# Side-chain replacements in a minibinder against a ketosteroid isomerase-like protein

The starting design was an 86-residue minibinder whose four helices lay against a mostly helical surface of its target, a bacterial ketosteroid isomerase-like protein.

Target sequence: MHPNAALIERFYAAFAARDAAGMTACYHPEIVFSDPVFGELRGERAGAMWAMLCGRATDLDVRVSGIDAGDRTGRAHWDARYTFTQTGRAVLNQVDATFEFRDGLINRHADSFSFWTWARQALGPTGLLLGWAPPLRAKVSATALRGLEKYMAEQ

Starting binder: QNHAHFLTEEEARKLADAFLKQLDDFLGAEPDAFSEFFKNMTLDQVQEAIKRGYGGAEEELEEFIAFAKKNGVDFTMDDVKAALAQ

This is the structural model for those sequences.
Amino acid sequence: MHPNAALIERFYAAFAARDAAGMTACYHPEIVFSDPVFGELRGERAGAMWAMLCGRATDLDVRVSGIDAGDRTGRAHWDARYTFTQTGRAVLNQVDATFEFRDGLINRHADSFSFWTWARQALGPTGLLLGWAPPLRAKVSATALRGLEKYMAEQ
Amino acid sequence: QNHAHFLTEEEARKLADAFLKQLDDFLGAEPDAFSEFFKNMTLDQVQEAIKRGYGGAEEELEEFIAFAKKNGVDFTMDDVKAALAQ
């Protein structure tokens, strides 16, 4: 197995165990992370986001598949099953991840998923009807980022 | 025109207000571009948003129809189907 594929495996094994320190140990100090909700997070903010999610995720079930990596790039697919706390609704989020590596660590990590599909699960009928609208994505993103800022200020 | 509309302007306004209130309960009530977008929705925009649920998310749309009825706006899946046939 390529060492970078083993690195991705360690990242998701830590995530499944809700071990945020183990996840961030896989990251380069100059990590750039992105997803449709948080946008772009650099450095310690990326690790803090995972720590926040692991701390809140009492029923989180993470399952990874399709891990493949070479010297410079890698990929994986992962499913997250959890209860969205704000609404109590069940979510299955299906995520495609891509990676870039530097010095044996992950230095870029991009998660991709359908915001509309997430929104209709997480927000129910409101998300179904409005999840296509850019202003809803912007509002969800602003709310998530405020939550991260609050989390980091309290650590 | 009228056969393509299953809501009145007053009903569309009630739904837009109920949408905004429900979402503010989920995500926090703050003035922003999202709030302005939904305050200014027209009848046609509200009906188009409802129609997007048909054919792919009918169970969620049925849940929304029940929510609308609780807020004084009574329409059915058949009303949505009829509007789509235009």
């Amino acid at each position: 197995m390529h060492p970078n594929a083993a690195l991705i495996e360690r990242f998701y094994a830590a995530f499944a165990a809700r071990d945020a320190a183990g996840m961030t140990a896989c990251y380069h100090p100059e990590i750039v992370f992105s997803d449709p909700v948080f946008g772009e997070l650099r450095g310690e903010r990326a690790g803090a986001m995972w720590a926040m999610l692991c701390g809140r995720a009492t029923d989180l079930d993470v399952r990874v598949s399709g891990i493949d990596a070479g010297d410079r790039t890698g990929r994986a697919h992962w499913d997250a099953r959890y209860t969205f706390t704000q609404t109590g609704r069940a979510v299955l989020n299906q995520v495609d991840a891509t990676f870039e590596f530097r010095d044996g660590l992950i230095n870029r990590h991009a998660d991709s998923f359908s915001f509309w599909t997430w929104a209709r699960q997480a927000l129910g009928p409101t998300g179904l009807l409005l999840g296509w609208a850019p202003p809803l994505r912007a509002k969800v993103s602003a709310t998530a980022l405020r939550g991260l800022e609050k989390y980091m200020a309290e650590q | 025109q009228n056969h393509a509309h299953f809501l009145t302007e007053e009903e569309a306004r009630k739904l837009a207000d109920a949408f905004l209130k429900q979402l503010d309960d989920f995500l926090g009530a703050e003035p922003d571009a999202f709030s302005e977008f939904f305050k200014n929705m027209t009848l046609d925009q509200v009906q188009e948003a409802i129609k997007r649920g048909y054919g792919g998310a009918e169970e969620e749309l049925e849940e929304f129809i029940a929510f609308a009825k609780k807020n004084g706006v009574d329409f059915t899946m058949d009303d949505v189907k009829a509007a789509l046939a235009q």

Binder helices 1 and 4 covered a largely nonpolar target patch around Pro125, Thr126, Leu128 and Leu129. Helix 2 met target Leu130 and Pro135, helix 3 reached target Trp132, and acidic binder residues paired with target Arg89, Arg120, Lys139 and Arg146. All structures were computed, and every binding outcome is a prediction from them, not a measurement. Each round modified the parent sequence, the best design up to that point, and only improvements were carried forward.

## Around target Arg120, Leu130 and Trp132

In round 1, the E60N mutant was predicted to be affinity-neutral. Binder Glu60 had formed a salt bridge with target Arg120 and rested on Leu128, whereas the shorter, uncharged asparagine only grazed both. The ion pair apparently contributed little.

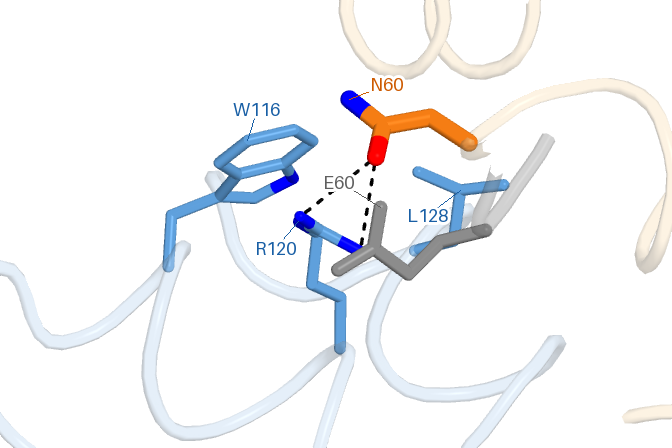
E60N with the old binder laid onto the new pose, showing the old side chain in gray, the new in orange and target Trp116, Arg120 and Leu128 in blue. These views use one predicted model apiece and draw its polar contacts as dashes; the text goes by what most predictions agree on, which may be fewer bonds.

The predicted consequence of A57M in round 2 was preserved binding. This loop alanine had hardly reached target Leu128. Methionine extended to Trp116 and Arg120, but the added contact brought no evident benefit.

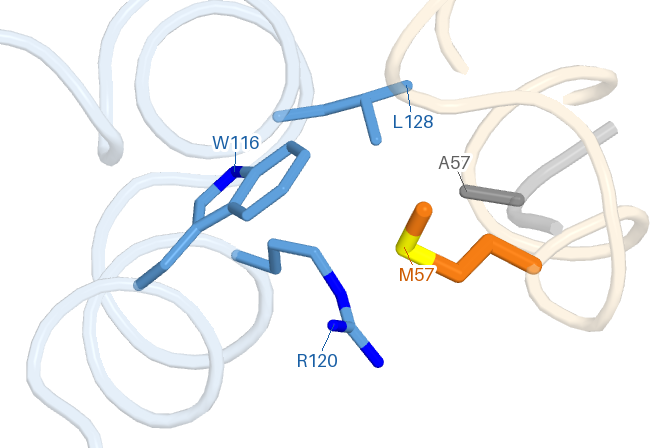
A57M beside target Trp116, Arg120 and Leu128.

Round 3 introduced F38W, and the modelled hold on the target was neither tighter nor looser. Either aromatic side chain reached from helix 2 to target Leu130.

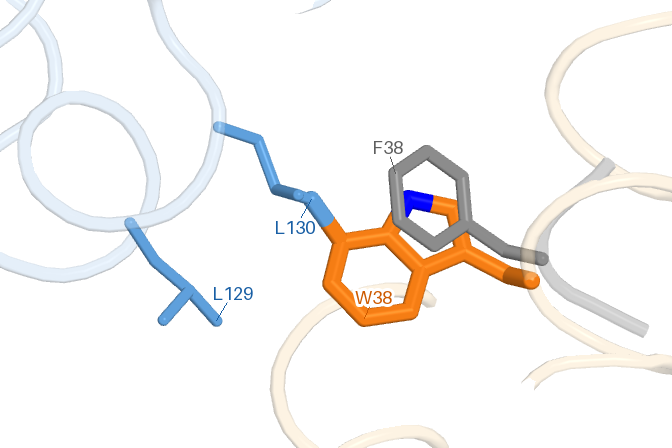
F38W beside target Leu129 and Leu130.

In round 4, the R52S variant's predicted affinity seemed to match the parent's. Serine gave up the arginine's packing on target Trp132 and only brushed Trp116. Some helix 1 contacts also lapsed, while binder Met41 gained target Leu130. The parent sequence stayed unchanged.

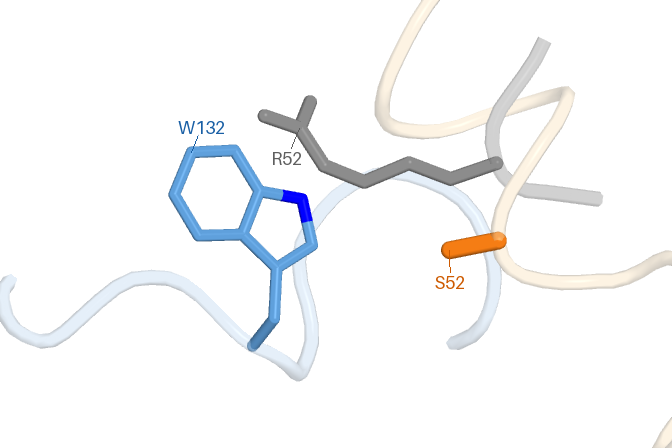
R52S beside target Trp132.

## The central patch and target Lys139

In round 5, the F19L mutant was predicted to be affinity-enhancing. Like phenylalanine, this helix 1 leucine lay against target Thr126 and Leu129. Elsewhere, binder Met41 met target Leu130, and the backbone of binder Gly56 hydrogen-bonded to target Arg120. A smaller nonpolar side chain may have let the surfaces settle together. F19L entered the parent sequence.

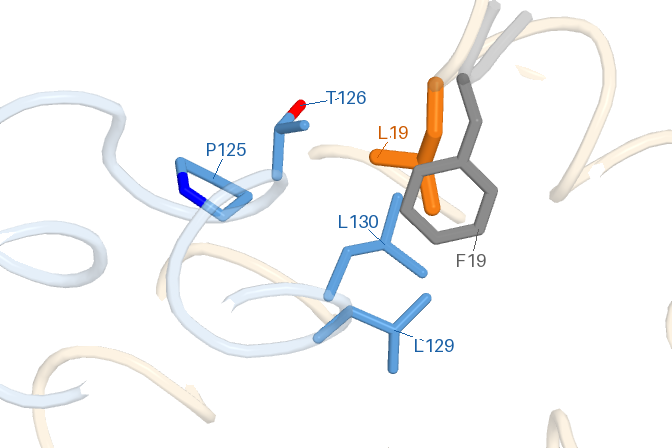
F19L among target Pro125, Thr126, Leu129 and Leu130.

D32N, in round 6, preserved computed binding. The loop aspartate had paired with target Lys139, while asparagine made no lasting target contact. Exposed salt bridges often yield little because water competes for both charges, which may have applied here.

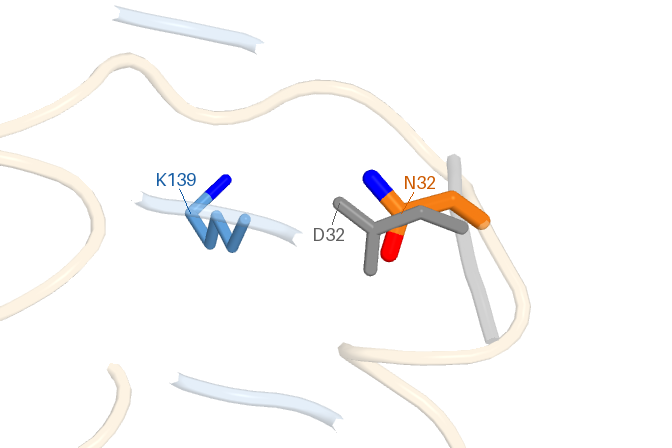
D32N near target Lys139.

The L23I replacement of round 7 left the modelled hold about as tight as before. Isoleucine kept the leucine's contacts with target Thr126 and Leu136 but not Lys139, suggesting that either branched shape suited the site.

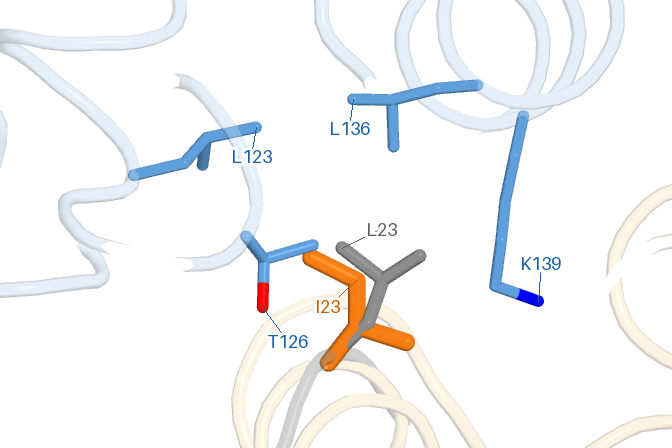
L23I among target Leu123, Thr126, Leu136 and Lys139.

In round 8, the F64V variant's predicted affinity appeared higher than the parent's. Phenylalanine in helix 4 had covered target Pro125 and Leu129. Valine, though smaller, touched both and added Leu128, so a compact side chain probably fitted better. F64V was kept, although the binder's Gly56 hydrogen bond was lost.

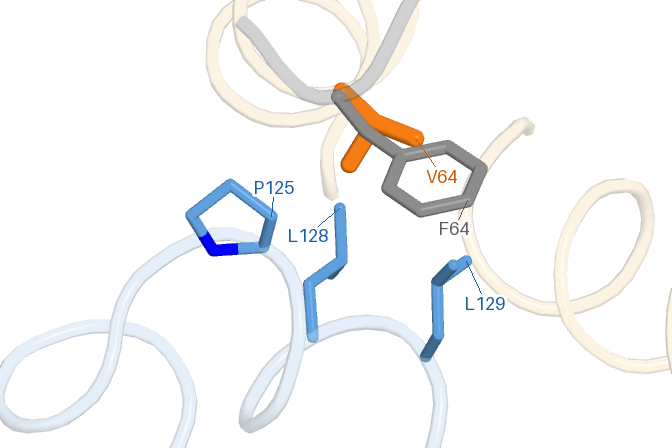
F64V beside target Pro125, Leu128 and Leu129.

## Binder helices 3 and 4

In round 9, the R52L mutant was classed as neutral for predicted affinity. Leucine lay on target Trp132 as arginine had. Together with the serine variant, this suggested that position 52 needed no positive charge.

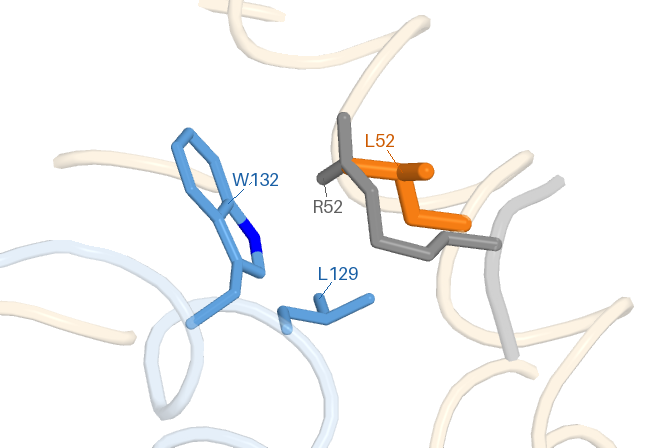
R52L beside target Leu129 and Trp132.

Round 10 combined A49K and F67M, with weakened binding as the predicted consequence. Binder Ala49 had sat on target Leu129, whereas lysine met Trp132 instead. Methionine kept little of Phe67's contact with target Pro125. Either a charge beside the nonpolar patch or the missing ring could have been responsible, and the pair was discarded.

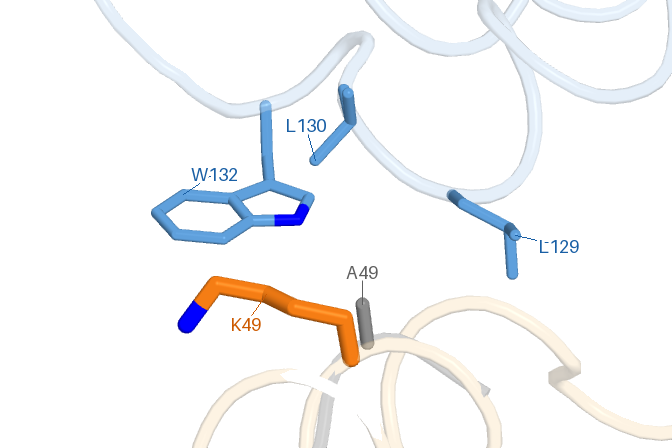
A49K near target Leu129, Leu130 and Trp132.

With F67L in round 11, the modelled grip neither tightened nor loosened. Leucine took over the ring's contact with target Pro125, so an aromatic residue seemed unnecessary there.

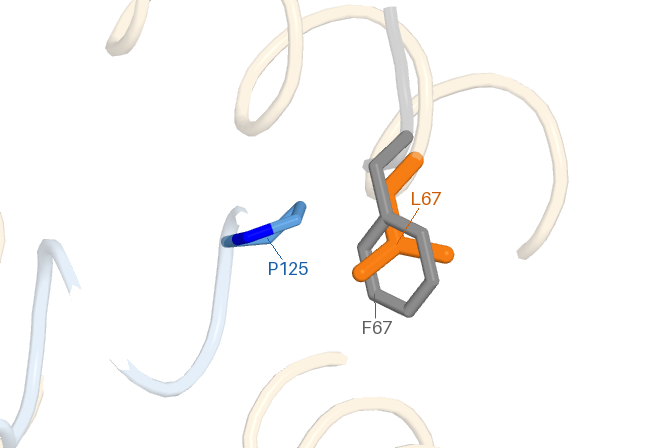
F67L beside target Pro125.

In round 12, a variant carrying I65F and F67L seemed equal to the parent in predicted affinity. Neither residue at binder position 65 steadily engaged the target, and this time Leu67 only skimmed target Pro125. The parent still carried just F19L and F64V.

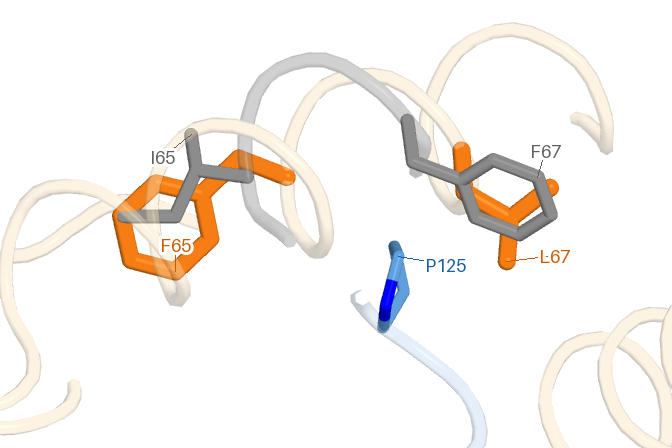
I65F and F67L with target Pro125.

## Along the target surface from Arg120 to Lys139

In round 13, the double mutant F34Y and A57E was predicted to be affinity-enhancing. Tyrosine in helix 2 retained the phenylalanine's contacts with target Pro135 and Lys139 and added Ala138. Glu57, like alanine, scarcely reached target Arg120, while binder Asp24 regained a salt bridge to target Lys139. The contacts hinted at the tyrosine, but neither replacement was tested alone. Both were carried forward.

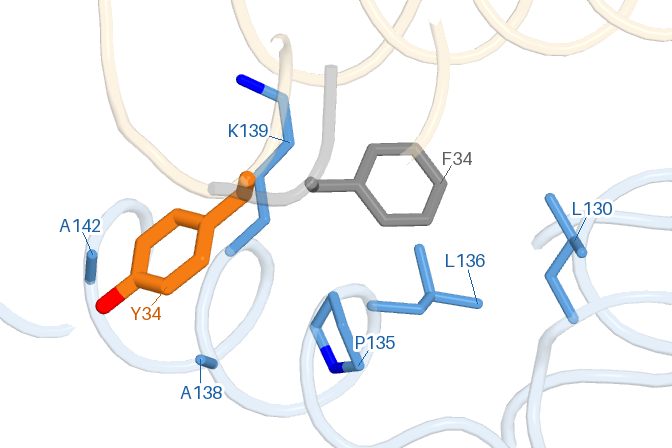
F34Y among target Pro135, Leu136, Ala138 and Lys139.

The predicted consequence of L19Q in round 14 was greatly weakened binding. Leucine had by now spanned target Pro125, Thr126 and Leu129, and glutamine kept only Leu129. Binder Leu23 and Asp24 also lost target Lys139. Burying an amide is costly unless its hydrogen bonds are satisfied, a likely reason that the nonpolar leucine served better. Leu19 stayed.

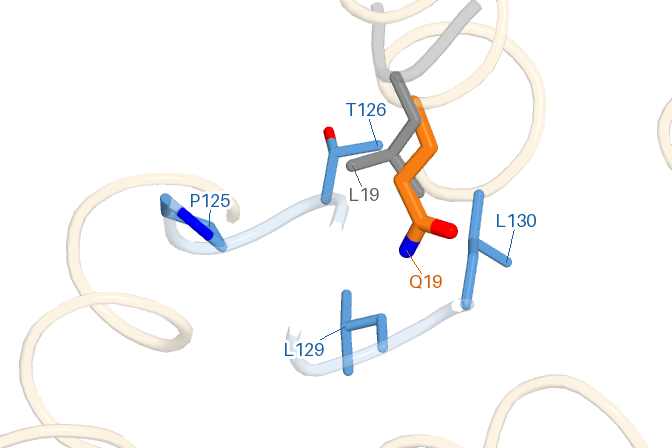
L19Q among target Pro125, Thr126, Leu129 and Leu130.

## Around target Leu128

Round 15 introduced G53F, and the modelled hold became looser. Glycine in helix 3 had made marginal contact with target Leu128, whereas phenylalanine pressed on both Leu128 and Trp116. However, binder Leu61 lost target Leu128, Val64 lost target Pro125, and the Asp24 salt bridge broke. The rejected ring may have propped the surfaces apart.

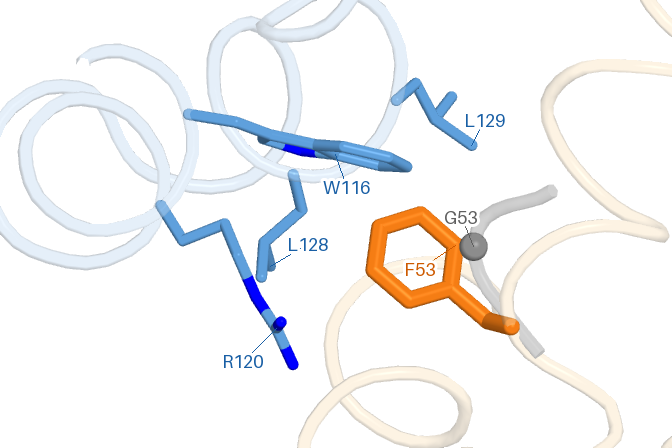
G53F among target Trp116, Arg120, Leu128 and Leu129.

In round 16, the variant with S35T and G53A appeared to have the parent's predicted affinity. Threonine lost the serine's faint contact with target Lys139. Alanine reached target Leu128 as binder Leu61 left it, suggesting room for a small group at position 53 without net gain. Neither replacement was kept.

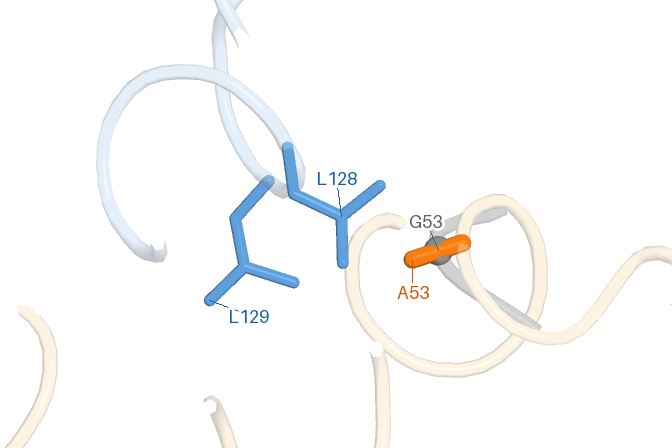
G53A beside target Leu128 and Leu129.

In round 17, the mutant combining E57P and L61Y was computed to be affinity-enhancing. Proline rested against target Arg120, which glutamate had only grazed, and tyrosine succeeded leucine on target Leu128. Proline may have stiffened the loop, or tyrosine may have offered a broader surface, but their effects were not separated. Both joined the parent sequence.

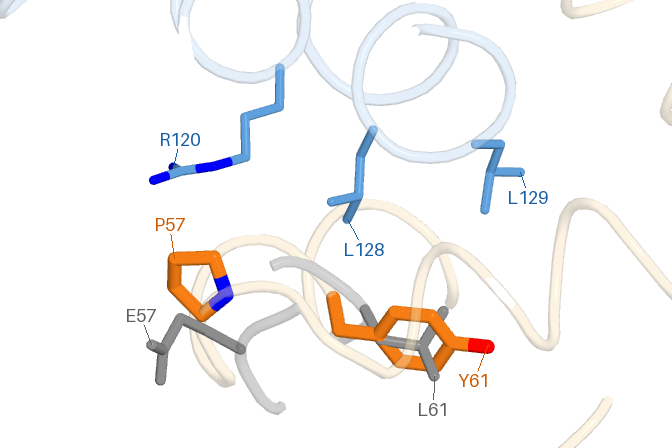
E57P and L61Y with target Arg120, Leu128 and Leu129.

## The target loop at Thr87

The predicted consequence of F26A in round 18 was strengthened binding. Phenylalanine in helix 1 had leaned on target Thr87, whereas alanine only lightly touched target Gln86, Thr87 and Leu123. Binder Gln22 gained target Pro125, and Leu19 lost target Leu130. Removing bulk beside a polar loop may have eased the fit, though the contacts alone did not explain the gain. F26A was retained.

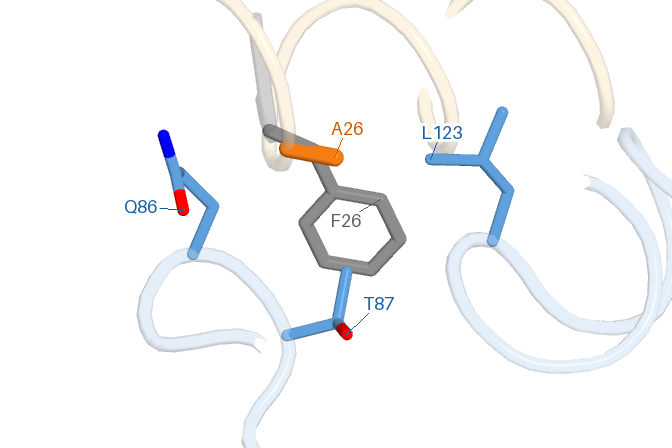
F26A near target Gln86, Thr87 and Leu123.

## The whole interface

The best design carried F19L, F26A, F34Y, A57P, L61Y and F64V relative to the start, and ranked far above it in predicted binding, with a confidently modelled interface.

Final binder: QNHAHFLTEEEARKLADALLKQLDDALGAEPDAYSEFFKNMTLDQVQEAIKRGYGGPEEEYEEVIAFAKKNGVDFTMDDVKAALAQ

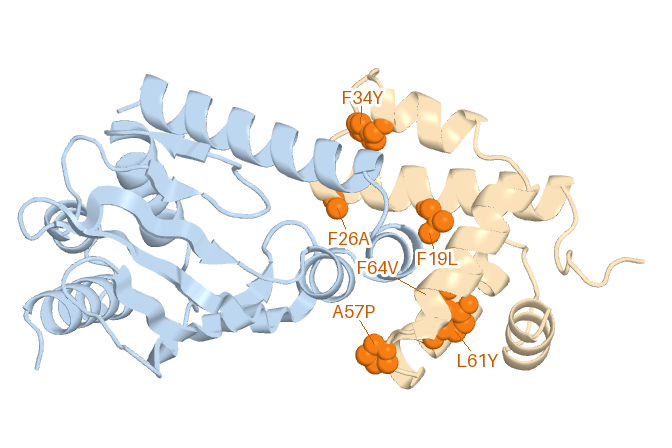
The final complex, with the target in pale blue, the binder in pale orange and side chains that differ from the start as orange spheres.

The predictions favored compact nonpolar side chains over the target patch from Pro125 to Leu129, with binder Leu19 and Val64 each outperforming phenylalanine. Around them, binder Gln22 hydrogen-bonded to target Thr126, the aliphatic Leu23 and Leu27 lined the target helix bearing Lys139, and aromatic residues at 34, 37 and 38 covered target Pro135 and Leu130. Alanine was preferred to phenylalanine at binder position 26, while Tyr34, Pro57 and Tyr61 were supported only as parts of paired replacements. Binder Glu30, Glu60 and Glu63 paired with target arginines, although the charges tested at 32, 52 and 60 each appeared dispensable.

The predictions disfavored polar glutamine at binder position 19 most strongly, and also a bulky ring at 53 and the combination of Lys49 with Met67. Overall, they favored a close nonpolar fit on the central patch over simply adding bulk or contacts.